User: The target is a GGDEF domain-containing protein, possibly just one domain of it: MSEYRPISQLPWQVTEDEFLEEARGVGPGGACCAFVIDVSIPQSARSGYAALVIAYARADEPVCIQPDGSAILLVRDGGADAGRVVARRILDQMRRLALDQTLHAAVVPIAADPATAMSDARAAAEAAAPGTIPGSGPSPG

The starting minibinder is: SNKLKEKAEKILEEGKEELKNIDNDPEEAKALIKDKADEFVEVVEDDDDLDDDEKEFVVEAIGSFIAYVLDKIKKKQ

The two are predicted to dock like this:
Amino acid sequence: MSEYRPISQLPWQVTEDEFLEEARGVGPGGACCAFVIDVSIPQSARSGYAALVIAYARADEPVCIQPDGSAILLVRDGGADAGRVVARRILDQMRRLALDQTLHAAVVPIAADPATAMSDARAAAEAAAPGTIPGSGPSPG
Amino acid sequence: SNKLKEKAEKILEEGKEELKNIDNDPEEAKALIKDKADEFVEVVEDDDDLDDDEKEFVVEAIGSFIAYVLDKIKKKQ
């Protein structure tokens, strides 16, 4: 019954409410990393992307999976800079599978409202070029 | 390609056999998933010419395996 329920039940993922509660406890020292699956990817493949992000996340990096299979990951300390290191680690693994050009990532620091950080990270990822991380991608030179 | 499909099916079969030795432990399940993903990396790195259909097949194969693992592993309460 329901292949999407297994995705939401994978180990190491949390519900949106659990994510937000954790993020409130972390506060402004944390960050949200969003990994948005490219719109061209059919629904049947989206569970694989979600599961890979979960598999490469560490135990202290809670992951919330959204209905389209995209993932939001909580970085507990080090702000957006640490978040970009985490996001690059995960994108590098996806690149080794040749999947990075269909995955969009962005990092937003948690400020006063974790729900806003979650939403902003997703929106930034939707706008980002695939396989890159805004703010840490190629510098001039 | 038939070569990619054969390699992927072998990895999935091995993963399913290895899962039989996991006693519903979420940490062991995550490790198994990571091990199989790493094996798929080797398959992808051995083939410089994967097209979009082949890449999609790889992610669907991994996703199918992970769904299978989740179906066998229940969260402890």

What site are we looking at?

Advisor: It includes the target's helical stretches from Ala45 to Tyr56 and Gln93 to Leu97, plus loop residues such as Arg5, Pro11, Trp12 and Leu99. All structures and binding effects here are computed, and none has been tested experimentally. Each variant is compared with the template, the best binder so far.

User: Might the E27G, I33L, I62K variant be expected to bind more poorly?

Advisor: Yes, poorer binding is expected. Neither it nor the starting binder settles into a reliable position on the target, so contacts cannot explain why.

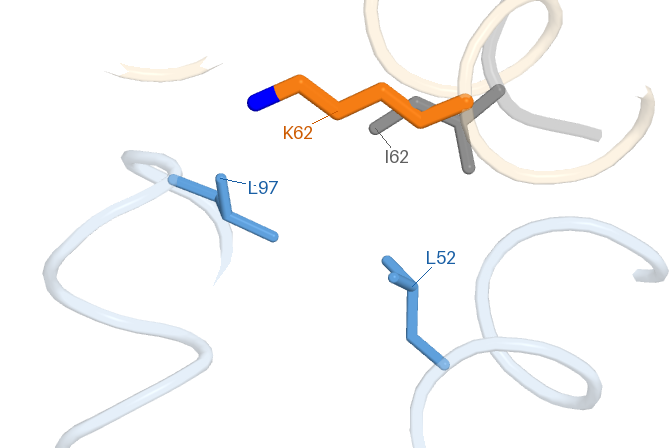
I62K is shown with target Leu52 and Leu97; close-ups have the old side chain in gray, the new in orange and target residues in blue. Here and below, any dashes link polar atoms that lie close in one sampled model; the text goes by what most predictions agree on, which may be fewer bonds.

User: Do D38W, G63Q and L70Y together tend to improve or spoil binding?

Advisor: They are predicted to spoil it. All three add bulk to the binder's second or third helix, but the placement stays too uncertain to identify a cause.

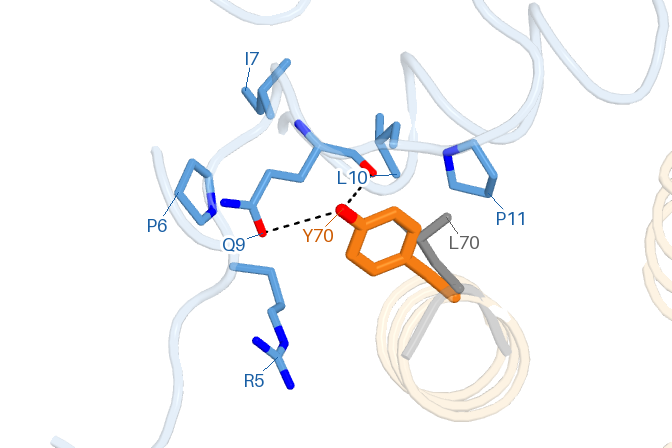
L70Y is shown with target Arg5, Leu10 and Pro11.

User: With E27V, I33G and K55D, does the binder become less sticky?

Advisor: Yes, less sticky in the prediction, again with no dependable interface. Glycine can weaken a helix, though that is only a guess here.

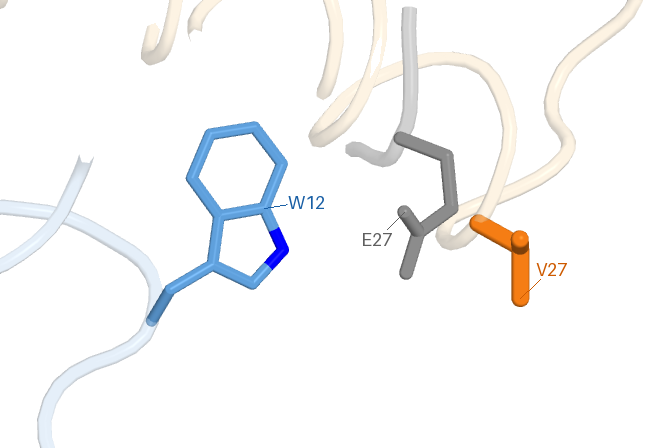
E27V is shown with target Trp12.

User: If the binder carried K55E and I62F, would binding get stronger?

Advisor: No, it should weaken instead. This charge reversal and aromatic ring in the third helix leave the docking unresolved, so the starting binder remains the template.

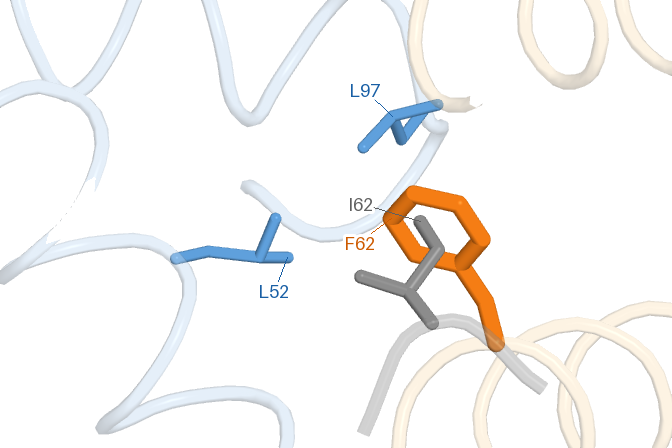
I62F is shown with target Leu52 and Leu97.

User: I'm tempted to drop V41A. Would that mean missing a better binder?

Advisor: Yes, keep it; it is predicted to bind better. The binder now takes a defined position, with Ala41 in its second helix resting against target Arg96 and Leu97. Alanine is smaller than valine and favors helices, so it may let the surfaces meet more closely. This becomes the template.

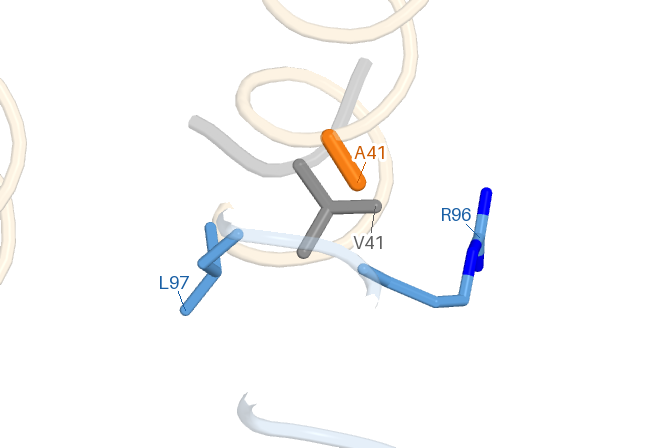
V41A is shown with target Arg96 and Leu97.

User: Would you expect I33L, D38P and I73Y to destabilize the complex?

Advisor: Yes, it is likely destabilized severely, and no clear docking survives. In the template, binder Ile33 touches target Ala55 and binder Asp38 forms a salt bridge with target Arg96, while the binder's loop residue Ile73 has no lasting contact. Proline removes that charge and tends to break helices, making it a plausible but unproven cause.

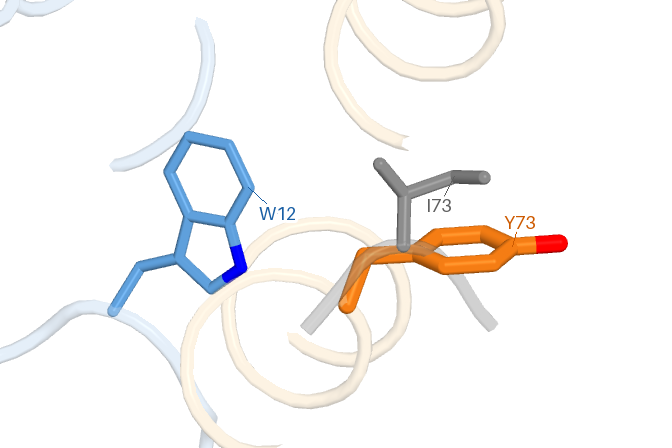
I73Y is shown with target Trp12, with the variant overlaid on the template's pose.

User: Might S64A be expected to bind more poorly?

Advisor: No, binding should be similar. Neither serine nor alanine at this third-helix position consistently reaches the target. The template keeps serine.

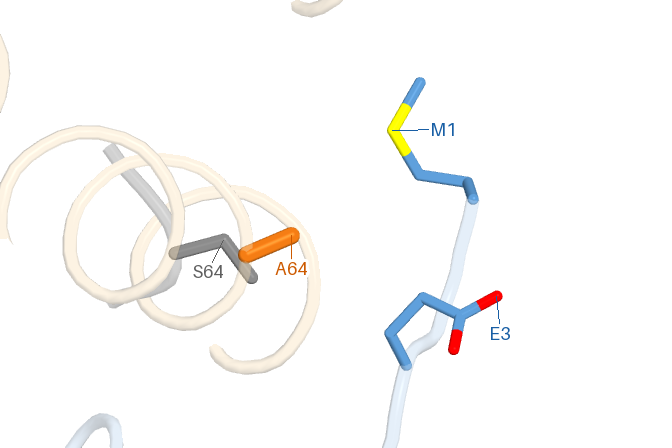
S64A is shown with target Met1 and Glu3.

User: Do E60L, K74Y and K75R improve or spoil binding?

Advisor: Neither, according to the prediction, so they are left out. Binder Glu60 hydrogen-bonds to target Ser44 and touches Ala45. Leucine keeps only the Ala45 contact, suggesting the hydrogen bond is dispensable. Binder loop positions 74 and 75 stay clear of the target before and after.

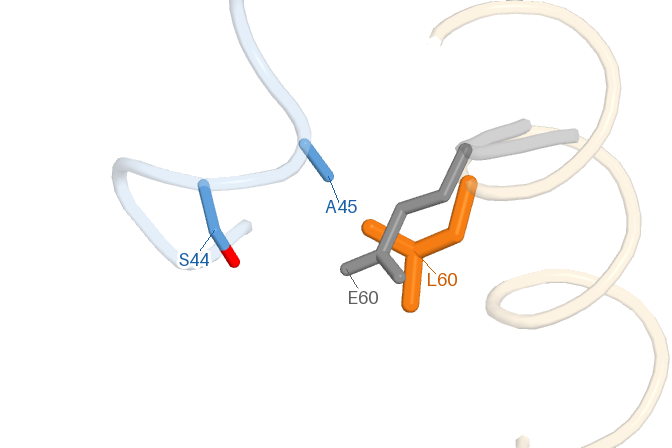
E60L is shown with target Ser44 and Ala45.

User: With I33Q and A37K, does the binder become less sticky?

Advisor: Yes, it is predicted to be far less sticky, with no reliable placement. Binder Ile33 lay against target Ala55, and binder Ala37 grazed target Tyr56 and Leu97. That largely nonpolar surface probably suits a polar or charged side chain poorly.

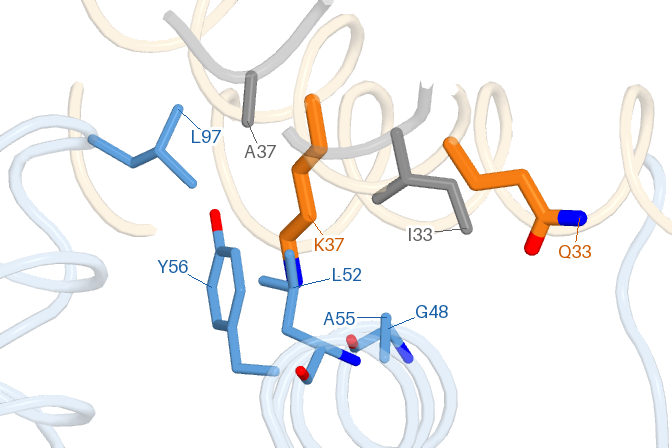
A37K and I33Q are shown with target Leu52, Ala55, Tyr56 and Leu97, with the variant overlaid on the template's pose.

User: If the binder carried E60D and L70Q, would binding get stronger?

Advisor: No, it should stay about the same, and the template stands. The shorter Asp60 loses the hydrogen bond to target Ser44 and only brushes Ala45. Binder Leu70 covered target Pro11 and Trp12, whereas glutamine meets Leu10 and Pro11, so some polarity seems tolerable there.

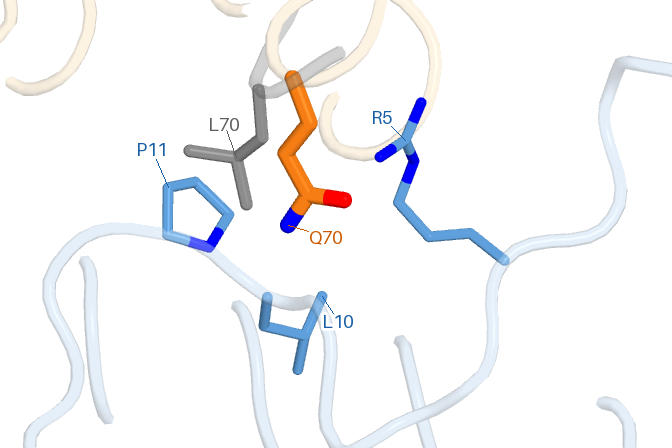
L70Q is shown with target Arg5, Leu10 and Pro11, with the old binder overlaid on the new pose.

User: Would dropping the A41W, G63T, K75L variant mean missing a better binder?

Advisor: No, drop it; predicted binding declines sharply and the docking becomes uncertain. Binder Ala41 fitted against target Arg96 and Leu97, and binder Gly63 skimmed target Gly48 and Ala51, while Lys75 had no stable partner. Crowding at either close approach could be responsible, and tryptophan failing would fit the earlier preference for alanine over valine.

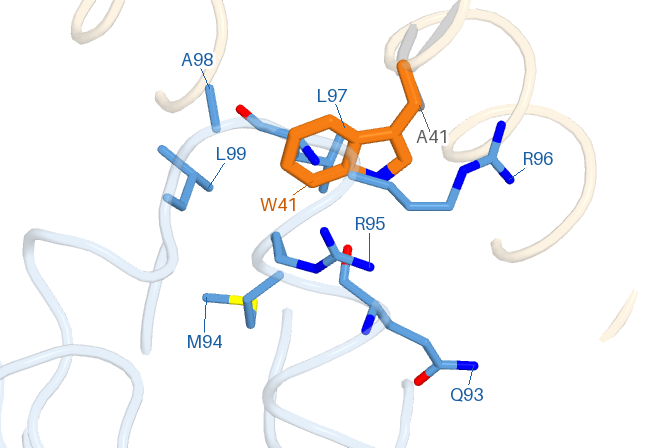
A41W is shown with target Gln93, Arg96 and Leu97, with the variant overlaid on the template's pose.

User: Would you expect I33Y, E42A and E45D to destabilize the complex?

Advisor: Yes, it is likely much less stable, with no trustworthy arrangement left. Binder Glu45 made a salt bridge to target Arg96, which binder Glu42 lightly touched. Aspartate keeps the charge but may lack the reach. Tyrosine could also fit badly where binder Ile33 met target Ala55.

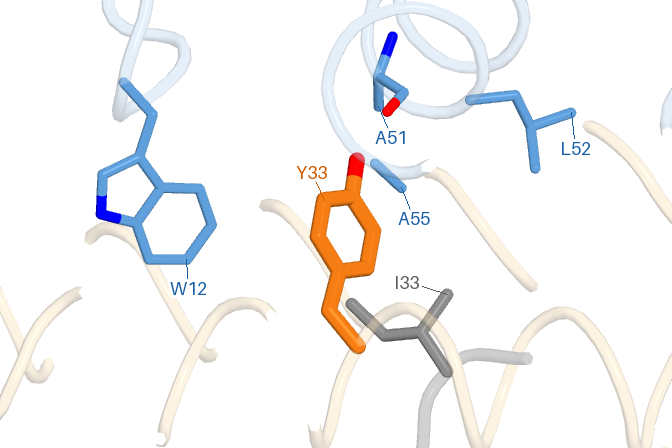
I33Y is shown with target Trp12, Ala51, Leu52 and Ala55.

User: Might the V44R, E45H variant be expected to bind more poorly?

Advisor: Yes, much poorer binding is expected, and the placement is again lost. Binder Val44 sat against target Leu97, while binder Glu45 paired with target Arg96. Removing an acid and adding a positive charge near that arginine is probably unfavorable.

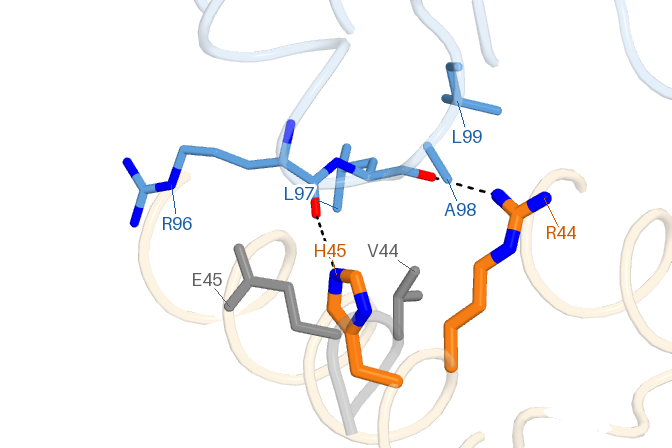
V44R and E45H are shown with target Arg96, Leu97 and Leu99.

User: Do K34L, V59L and L70M improve or spoil binding?

Advisor: They are predicted to improve it greatly. Binder Lys34 had no lasting contact, but leucine there lies against target Tyr56. Binder Leu59 keeps valine's contacts with target Gly48, Tyr49 and Leu99 and adds Ala45. The flexible binder Met70 retains target Pro11 and Trp12 and also reaches Ile54 and Ala55. Broader nonpolar coverage probably explains the gain, though no single mutation can be credited. All three enter the template.

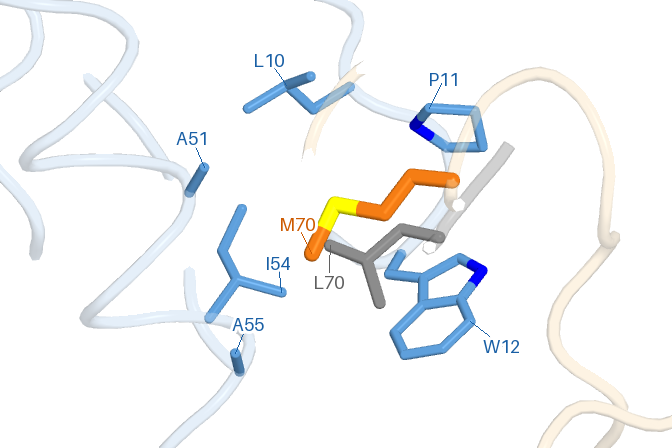
L70M is shown with target Pro11, Trp12, Ile54 and Ala55.

User: With A37L and K55Q, does the binder become less sticky?

Advisor: No, it should become stickier. Binder Ala37 only grazed target Tyr56 and Leu97, whereas leucine nestles against Leu52 and Tyr56. Binder Lys55 brushed target Ala98 and Leu99, and the neutral glutamine sits more firmly on Leu99. Binder Lys30 and Ile62 also gain contacts, with target Ala55 and Leu97 respectively. The pair seems to tighten the fit, and both are carried forward.

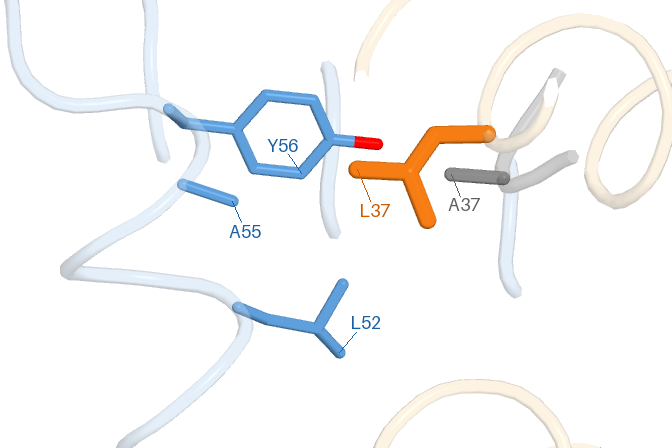
A37L is shown with target Leu52, Ala55 and Tyr56.

User: If the binder carried Y68G, would binding get stronger?

Advisor: No, it should stay about the same. Neither residue at this third-helix position engages the target consistently, so losing the ring appears to cost little. The template keeps tyrosine.

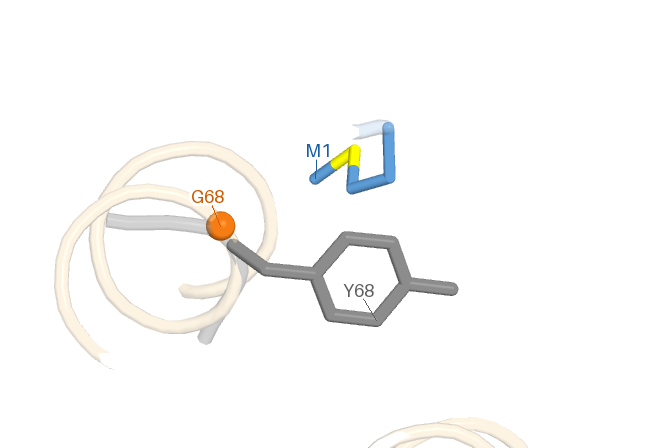
Y68G is shown with target Met1.

User: Would dropping the V58L, G63A variant mean missing a better binder?

Advisor: No, it is predicted to bind about the same. Binder position 58 stays off the target with either residue. Binder Ala63 just brushes target Gly48, where glycine brushed Gly48 and Ala51, so a methyl group seems to fit without helping.

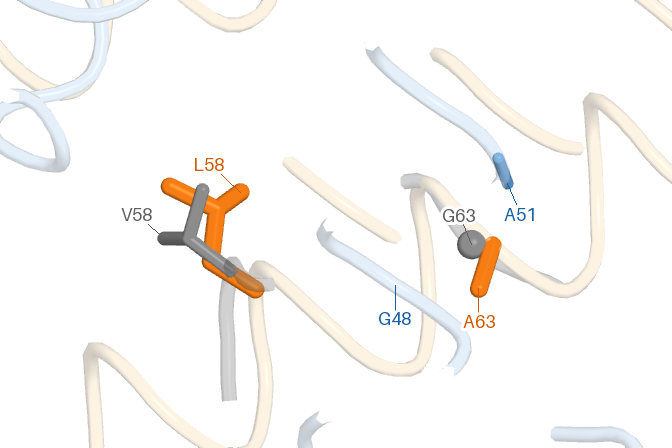
G63A and V58L are shown with target Gly48 and Ala51.

User: Would you expect V58L with Y68G to destabilize the complex?

Advisor: No, stability likely stays the same. Binder Leu58 now makes glancing contact with target Leu97, apparently too little to matter, and position 68 still has no partner. Neither is adopted.

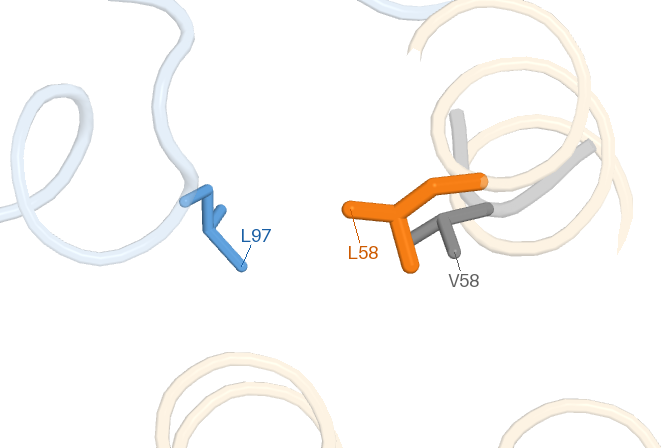
V58L is shown with target Leu97.

User: Might the E45Q, M70A, K74R variant be expected to bind more poorly?

Advisor: Yes, far poorer binding is expected. Binder Gln45 still touches target Arg96 but loses the salt bridge. Binder Ala70 keeps target Pro11 but gives up Trp12 and Ile54. Binder Lys74 grazed target Trp12, while arginine there sits near the like-charged target Arg5. Any of these could hurt.

Elsewhere, binder Ala41 and Ile66 lose target Leu97 and Leu52 respectively. Binder Lys30 shifts a hydrogen bond from the backbone of target Ala55 to that of Ile54, and binder Ala67 gains contact with target Arg5. The template stays as it was.

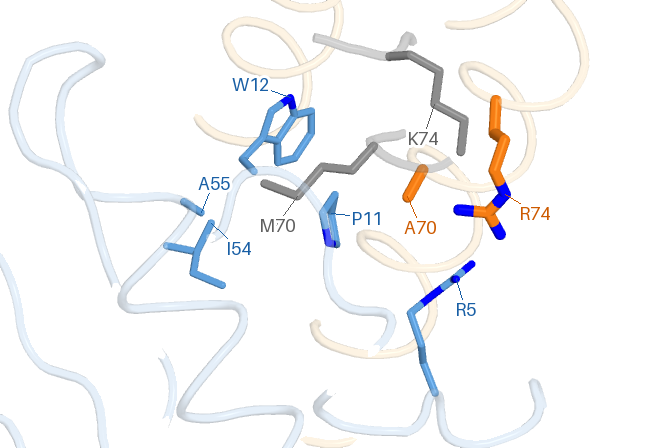
M70A and K74R are shown with target Arg5, Pro11, Trp12 and Ile54.

User: Which design is best overall?

Advisor: The one carrying K34L, A37L, V41A, K55Q, V59L and L70M. It has a confidently modeled interface and is predicted to bind far better than the start.

Its sequence is: SNKLKEKAEKILEEGKEELKNIDNDPEEAKALILDKLDEFAEVVEDDDDLDDDEQEFVLEAIGSFIAYVMDKIKKKQ

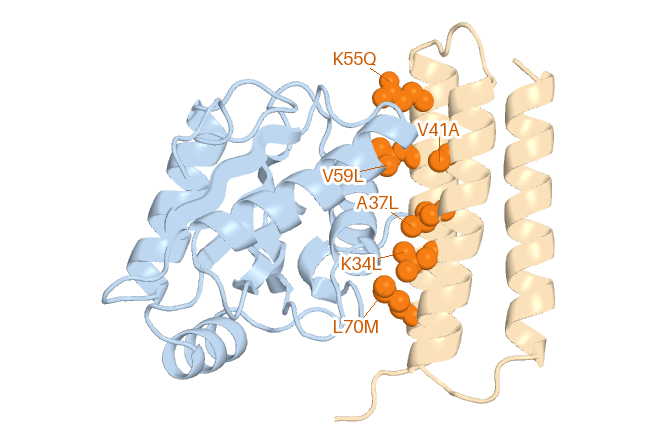
The final complex is shown with the target in pale blue, the binder in pale orange and the side chains changed from the start as orange spheres.

User: What does this target want from a binder?

Advisor: The predictions favor broad nonpolar contact from the binder's second and third helices. Binder Leu34 and Leu37 cover target Tyr56, binder Leu37, Ile62 and Ile66 surround target Leu52, and binder Leu59 spans target Ala45, Gly48 and Tyr49. Binder Met70 reaches target Pro11, Trp12 and Ile54, with binder Ala29, Lys30 and Ile33 also against Trp12. Near target Leu97, they favor a small residue at binder position 41 and a nonpolar one at 44.

Polar groups complete the interface. Binder Asp38 and Glu45 pair with target Arg96, and binder Asp71 with target Arg5. Binder Lys30 hydrogen-bonds to the target backbone, and neutral binder Gln55 rests on target Leu99.

The predictions argue against bulk at binder position 41, lysine at 37, proline at 38, alanine at 70, replacing Ile33 or Glu45, and adding positive charge near the target's arginines. Those warnings all come from combined mutations, so each is tentative. Binder positions 58, 60, 64 and 68 appear tolerant of the changes tried.